Biochemist: The target is a phage-derived Gp49-like protein from Streptosporangiaceae: MSCIAPHVAPLQATHERLTWLKPRDDDRYRLVGWTCDCRAVVYELRSSGGAFFVHRIVQGRPRTIPETGRTRAAEAHKLWLAILLGQAR

The starting binder is a nanobody, numbered sequentially: QLQLVESGGGLVQAGGSLRLSCTASGSLYIQGWFRQGPGKEREFVAVILVSDGTTYYVDSVKGRFTISRDNAKNTLYLQMNSLKSEDTAVYYCAASPGEYIFFLDYWGKGTRVTVSS

Here is the predicted structure of the unmutated complex.
Amino acid sequence: MSCIAPHVAPLQATHERLTWLKPRDDDRYRLVGWTCDCRAVVYELRSSGGAFFVHRIVQGRPRTIPETGRTRAAEAHKLWLAILLGQAR
Amino acid sequence: QLQLVESGGGLVQAGGSLRLSCTASGSLYIQGWFRQGPGKEREFVAVILVSDGTTYYVDSVKGRFTISRDNAKNTLYLQMNSLKSEDTAVYYCAASPGEYIFFLDYWGKGTRVTVSS
């Protein structure tokens, strides 16, 4: 299987630790970005009602899908890059 | 189709400096430099978000490398100072044209940098 979605980079020693919150049960959302499902943990960048947030999805366990705080697109783009580039987790 | 052309690679002594350039043929949202050393996997070096100039660096190059853009020329630069032998690699320019999907889907052919001790 060819990986067409990005893999997160190795975590940097100076990375920021993110705050992960309980997910909302009934959110309708659009999927804006995602990481490859070949990894045990998948990250999704989602939007709902103009707000952006990231879910961390642990595959193969009872599903816990915590999420980051809701922000506007500009902050979310920077957070997404930080996660992909090992700068935040 | 987005095309990326790197230049500026070469042979340089440790402690020296080199500047890489990457000219793009279309609109960009994210652009960056990646490198692959002998026998190693490709690794992130530096990325810039075109809209506001936010930059990201891998820890090993912070304070030594600077990523920048000339927006009028649609050209990305990597200023590499205080070069070390461990910086020896093929350097690739990579980019994404779209703000809705943050994939670096477009890649140049690379420019070789050799740092001699």

Where does it sit?

Structural biologist: Mainly against a target helix. Binder Ile30, Phe44, Val47, Leu49 and Tyr56 cover the patch around target Leu81 and Leu85. Binder Tyr29 hydrogen-bonds to target His77, and binder Asp52 forms a salt bridge with target Lys78. All structures and binding effects here are computed, not measured.

Biochemist: Does the Tyr56Trp variant outperform the starting binder?

Structural biologist: No, they are predicted to perform alike. Tryptophan gives up tyrosine's hydrogen bond to the target's Lys78 backbone but still covers Leu81 and Leu85, suggesting that aromatic packing matters more. The starting design remains the current lead.

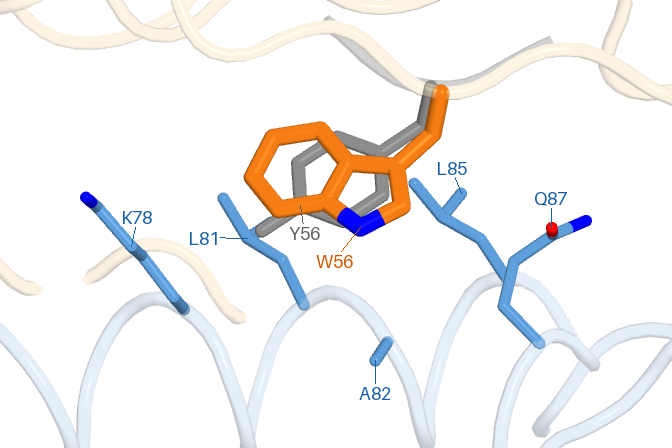
Tyr56Trp near target Lys78, Leu81 and Leu85, with the old side chain gray, the new orange and target residues blue. Each close-up shows one of several predicted models, with close polar atoms joined by dashes; the text counts only contacts that most of the models share.

Biochemist: How does Tyr56Asn/Glu99Lys/Tyr100Ile change affinity?

Structural biologist: It lowers predicted affinity sharply, and no reliable binding arrangement emerges. Binder Glu99 and Tyr100 only grazed the target, so losing the Tyr56 ring is a plausible cause, though not an isolated one.

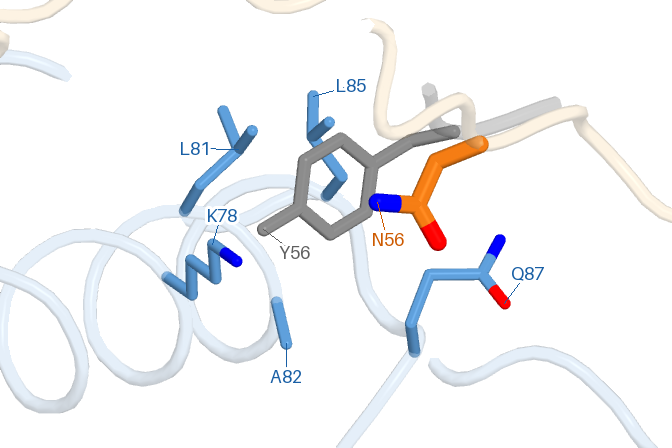
Tyr56Asn near target Lys78, Leu81 and Leu85.

Biochemist: After Tyr29Pro/Tyr56Arg/Phe103Ala, does the nanobody bind more or less avidly?

Structural biologist: Far less avidly, the prediction suggests, with no convincing placement. It loses the rings that met the target's His77, helical leucines, and Ala5 and Pro6. Any of these losses could contribute.

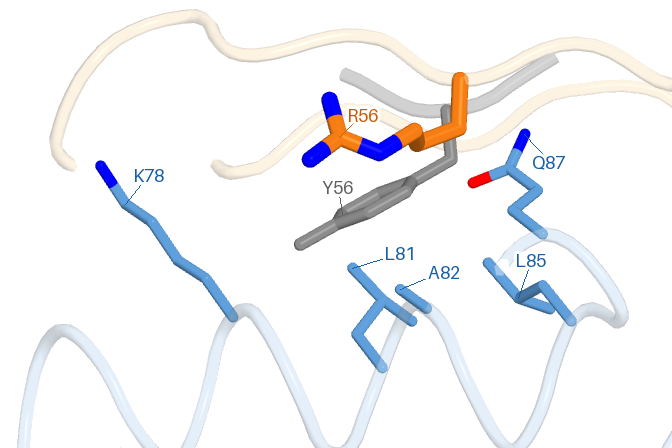
Tyr56Arg near target Lys78, Leu81 and Leu85.

Biochemist: True or false: Ile101Asn binds less tightly than the current lead.

Structural biologist: False; it is predicted to bind more tightly, and carries forward. Isoleucine had no lasting contact and asparagine only brushes target His77, so local contacts don't explain it. The nanobody shifts, however, and its Glu41 gains a hydrogen bond to target His7 and a salt bridge to target Arg39. These may outweigh the hydrogen bonds lost by binder Tyr29 and Tyr56.

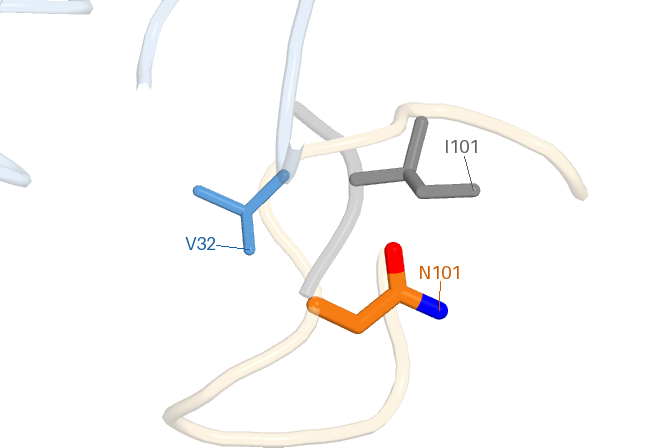
Ile101Asn near target Val32.

Biochemist: Would dropping Ile30Leu/Leu49Arg/Asp52Tyr from the panel mean missing a better binder?

Structural biologist: No, drop it; predicted binding declines steeply, leaving no dependable complex. Removing the aspartate that paired with target Lys78 while placing arginine nearby could turn attraction into repulsion.

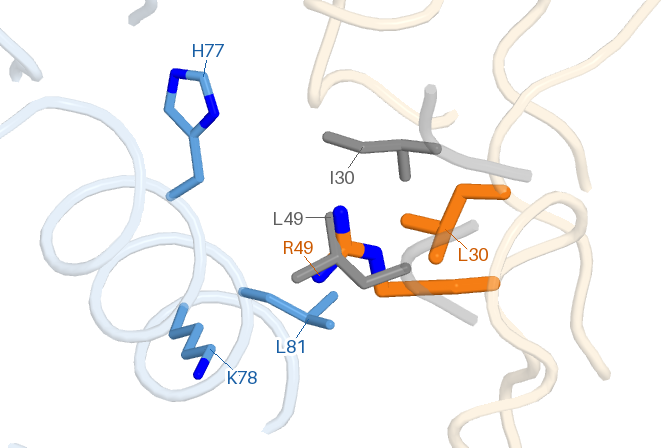
Leu49Arg and Ile30Leu near target His77, Lys78 and Leu81.

Biochemist: Does Phe102Leu outperform the current lead?

Structural biologist: Yes, it is predicted to, and we keep it. Leucine gives up target Phe52 and Ala76, retains Val32, Leu45, His77 and Trp80, and adds a backbone-to-backbone hydrogen bond with Val32. The smaller side chain may let the loop settle against that target strand. Binder Tyr29 and Tyr56 also regain their hydrogen bonds.

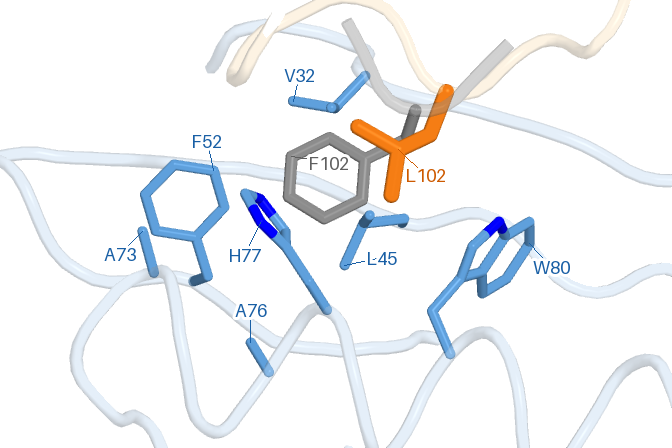
Phe102Leu among target Val32, Leu45, His77 and Trp80.

Biochemist: How does Thr54Ser/Tyr100Asp/Phe103Gln change affinity?

Structural biologist: It raises predicted affinity, making this the current lead. Binder Phe103 by now lies along target residues Leu31 to Trp34; glutamine keeps Gly33 and Trp34 and hydrogen-bonds to the latter's backbone. Binder Asp100 loses tyrosine's packing against target Arg30, Ser47 and Phe52, while binder position 54 stays marginal. The new bond may help, but no single mutation can take the credit.

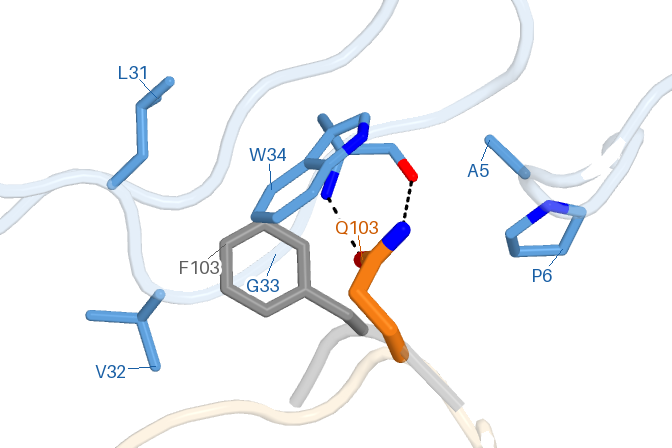
Phe103Gln near target Val32, Gly33 and Trp34.

Biochemist: After Ile30Leu alone, is binding more or less avid?

Structural biologist: Apparently neither; modelled binding looks unchanged. Both isomers rest against target Leu81, so isoleucine stays. This points toward the other mutations in the earlier Ile30Leu/Leu49Arg/Asp52Tyr decline.

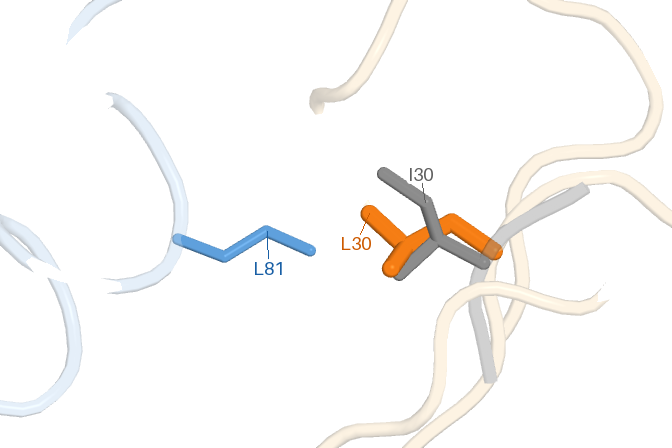
Ile30Leu beside target Leu81.

Biochemist: True or false: Leu49Ile binds less tightly than the current lead.

Structural biologist: False; computed binding is roughly equal. Isoleucine keeps target Lys78 and also reaches Leu81, without evident benefit, so leucine stays.

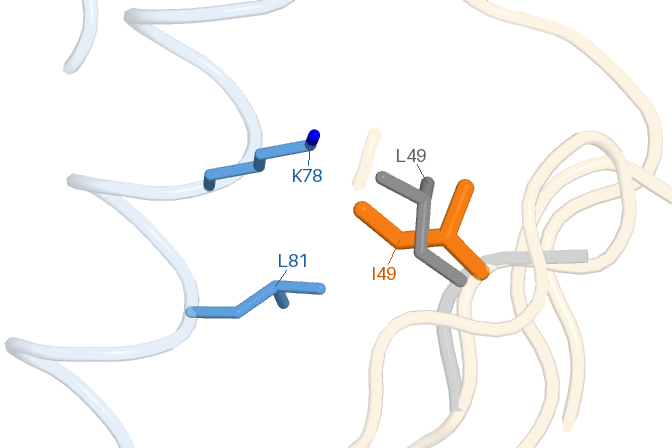
Leu49Ile beside target Lys78 and Leu81.

Biochemist: Would dropping Leu49Glu/Tyr56Trp/Leu102Trp mean missing a better binder?

Structural biologist: No, drop it; expected binding falls greatly. Binder Glu49 gains a salt bridge to target Lys78, and binder Trp102 reaches more of its pocket, but hydrogen bonds from binder Tyr29 to target His77 and binder Tyr57 to target Gln87 vanish. Since Tyr56Trp was tolerated earlier, I suspect bulk at 102 or a charge beside the hydrophobic patch.

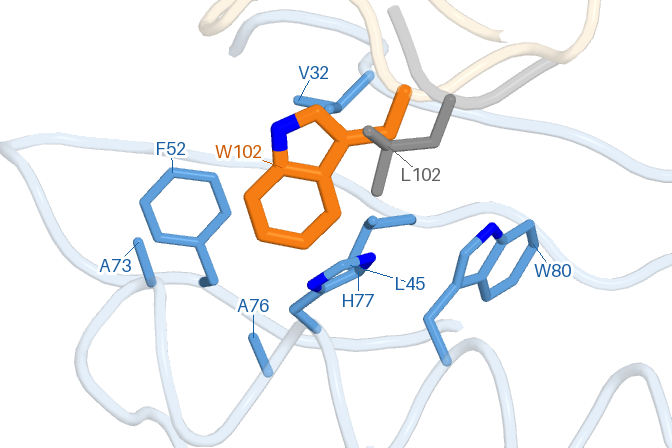
Leu102Trp among target Val32, Leu45, Phe52 and His77.

Biochemist: Does Ser54Gln outperform the current lead?

Structural biologist: No, they perform alike in the predictions. Glutamine lies against target Lys78, which serine only skimmed, but binder Tyr56 loses that contact, perhaps an even trade.

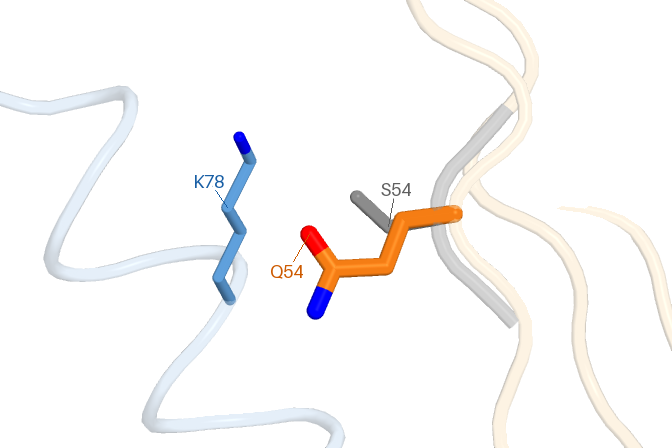
Ser54Gln beside target Lys78.

Biochemist: How does Ser54Glu change affinity?

Structural biologist: It is predicted to leave it about unchanged, despite a new salt bridge to target Lys78. Binder Asp52 already pairs with that lysine, so another acid may add little. Serine stays.

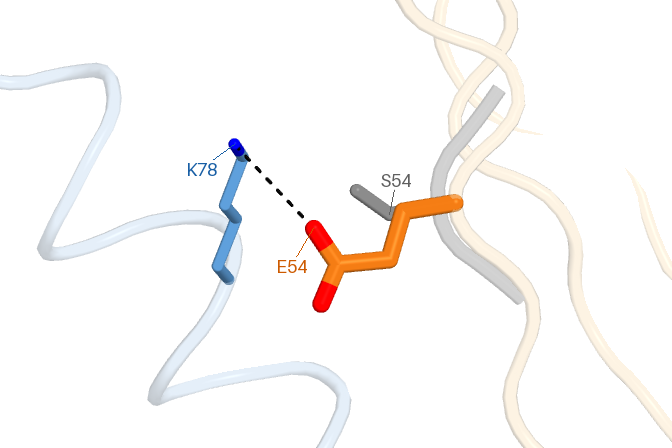
Ser54Glu beside target Lys78.

Biochemist: After Leu28Val, does the nanobody bind more or less avidly?

Structural biologist: Neither, the prediction suggests. Leucine and valine both lack a persistent target contact, and the current lead stands.

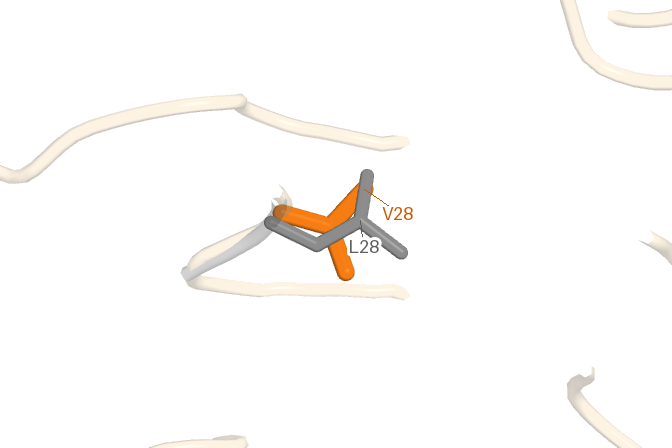
Leu28Val, with no target residue close enough to draw.

Biochemist: True or false: Ile30Trp/Leu49Tyr/Glu99Leu binds less tightly than the current lead.

Structural biologist: True, it is predicted to bind much less tightly. Binder Tyr49 and Leu99 still touch the helix, but tryptophan loses isoleucine's contact with target Leu81, and hydrogen bonds to target His77 and His7 disappear. The larger rings may disturb the fit, though their effects aren't separated from Glu99Leu.

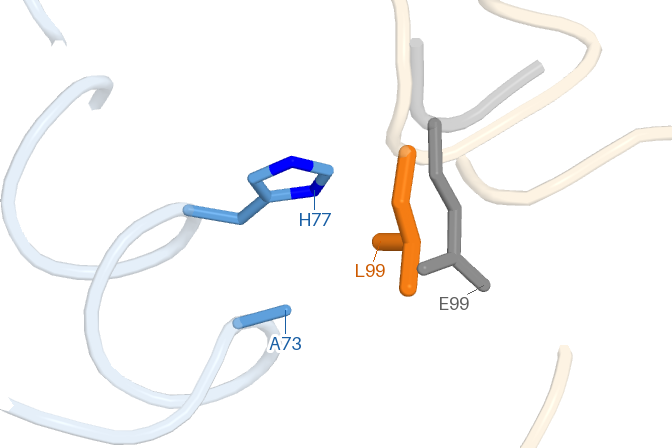
Glu99Leu near target Ala73 and His77.

Biochemist: Would dropping Ile30Leu/Leu49Ile/Asn101Asp mean missing a better binder?

Structural biologist: No, it is expected to bind about the same. Both swapped aliphatic residues meet target Leu81, and aspartate, like asparagine, hardly reaches target Val32.

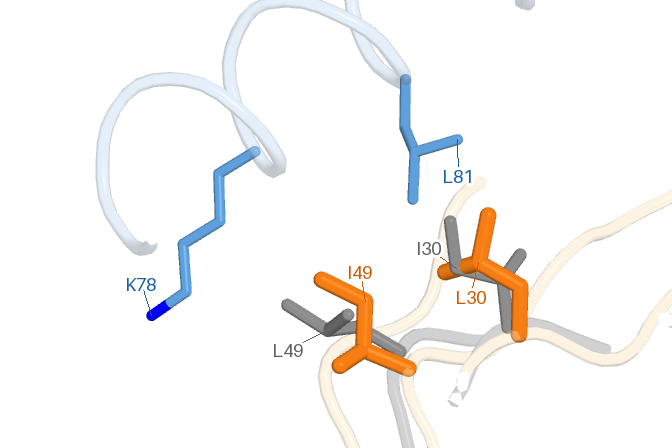
Leu49Ile and Ile30Leu near target Lys78 and Leu81.

Biochemist: Does Gly98Ser/Asn101Asp/Leu104Phe outperform the current lead?

Structural biologist: No, predicted binding is similar, so the lead stands. These positions look peripheral: serine finds no steady partner, aspartate grazes target Val32, and phenylalanine only brushes target Leu81 and Leu84.

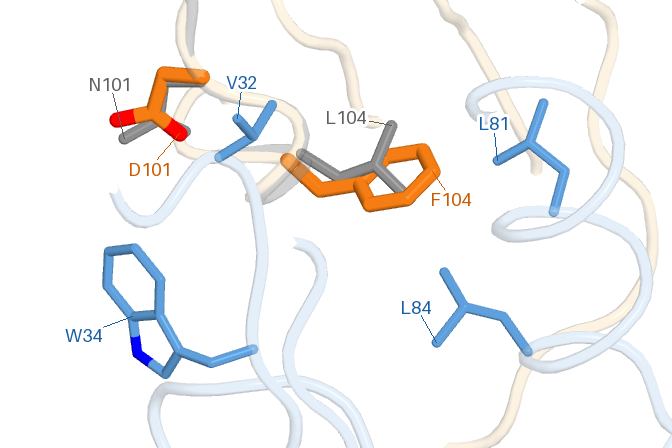
Asn101Asp and Leu104Phe near target Val32, Trp34, Leu81 and Leu84.

Biochemist: Which design comes out best overall?

Structural biologist: Thr54Ser/Tyr100Asp/Ile101Asn/Phe102Leu/Phe103Gln, predicted to bind far better than the start, with a confidently modelled interface: QLQLVESGGGLVQAGGSLRLSCTASGSLYIQGWFRQGPGKEREFVAVILVSDGSTYYVDSVKGRFTISRDNAKNTLYLQMNSLKSEDTAVYYCAASPGEDNLQLDYWGKGTRVTVSS

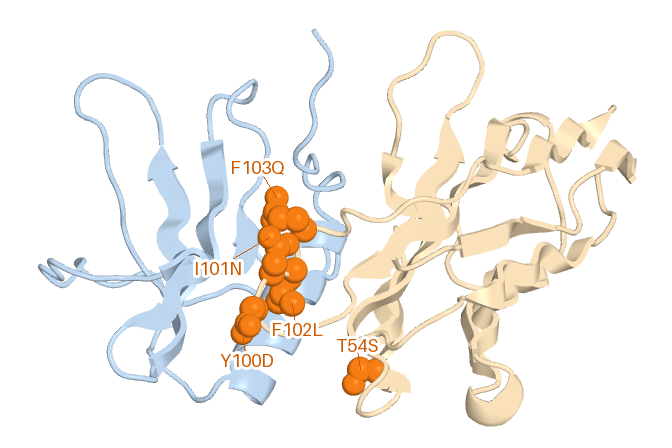
The final complex, target pale blue and binder pale orange, with mutated side chains as orange spheres.

Biochemist: So what does this target want from a binder?

Structural biologist: The predictions favor hydrophobic cover for target Leu81 and Leu85: binder Phe44 and Val47, an aromatic at 56, and leucine or isoleucine at 30 and nearby 49. Around that patch, binder Asp52, Tyr29 and Glu41 supply polar partners for target Lys78, His77 and Arg39, respectively.

Along the target's Val32 to Trp34 strand, they favor backbone hydrogen bonding, with leucine at binder 102, a small polar residue at 101 and, less certainly, glutamine at 103. Binder position 54 accepts several polar side chains.

They disfavor combinations that remove the ring at binder 56, trade the acid facing target Lys78 for nearby positive charge, or put tryptophan at binder 30 or 102, although each warning rests on several mutations made together. Extra contacts alone need not improve predicted binding.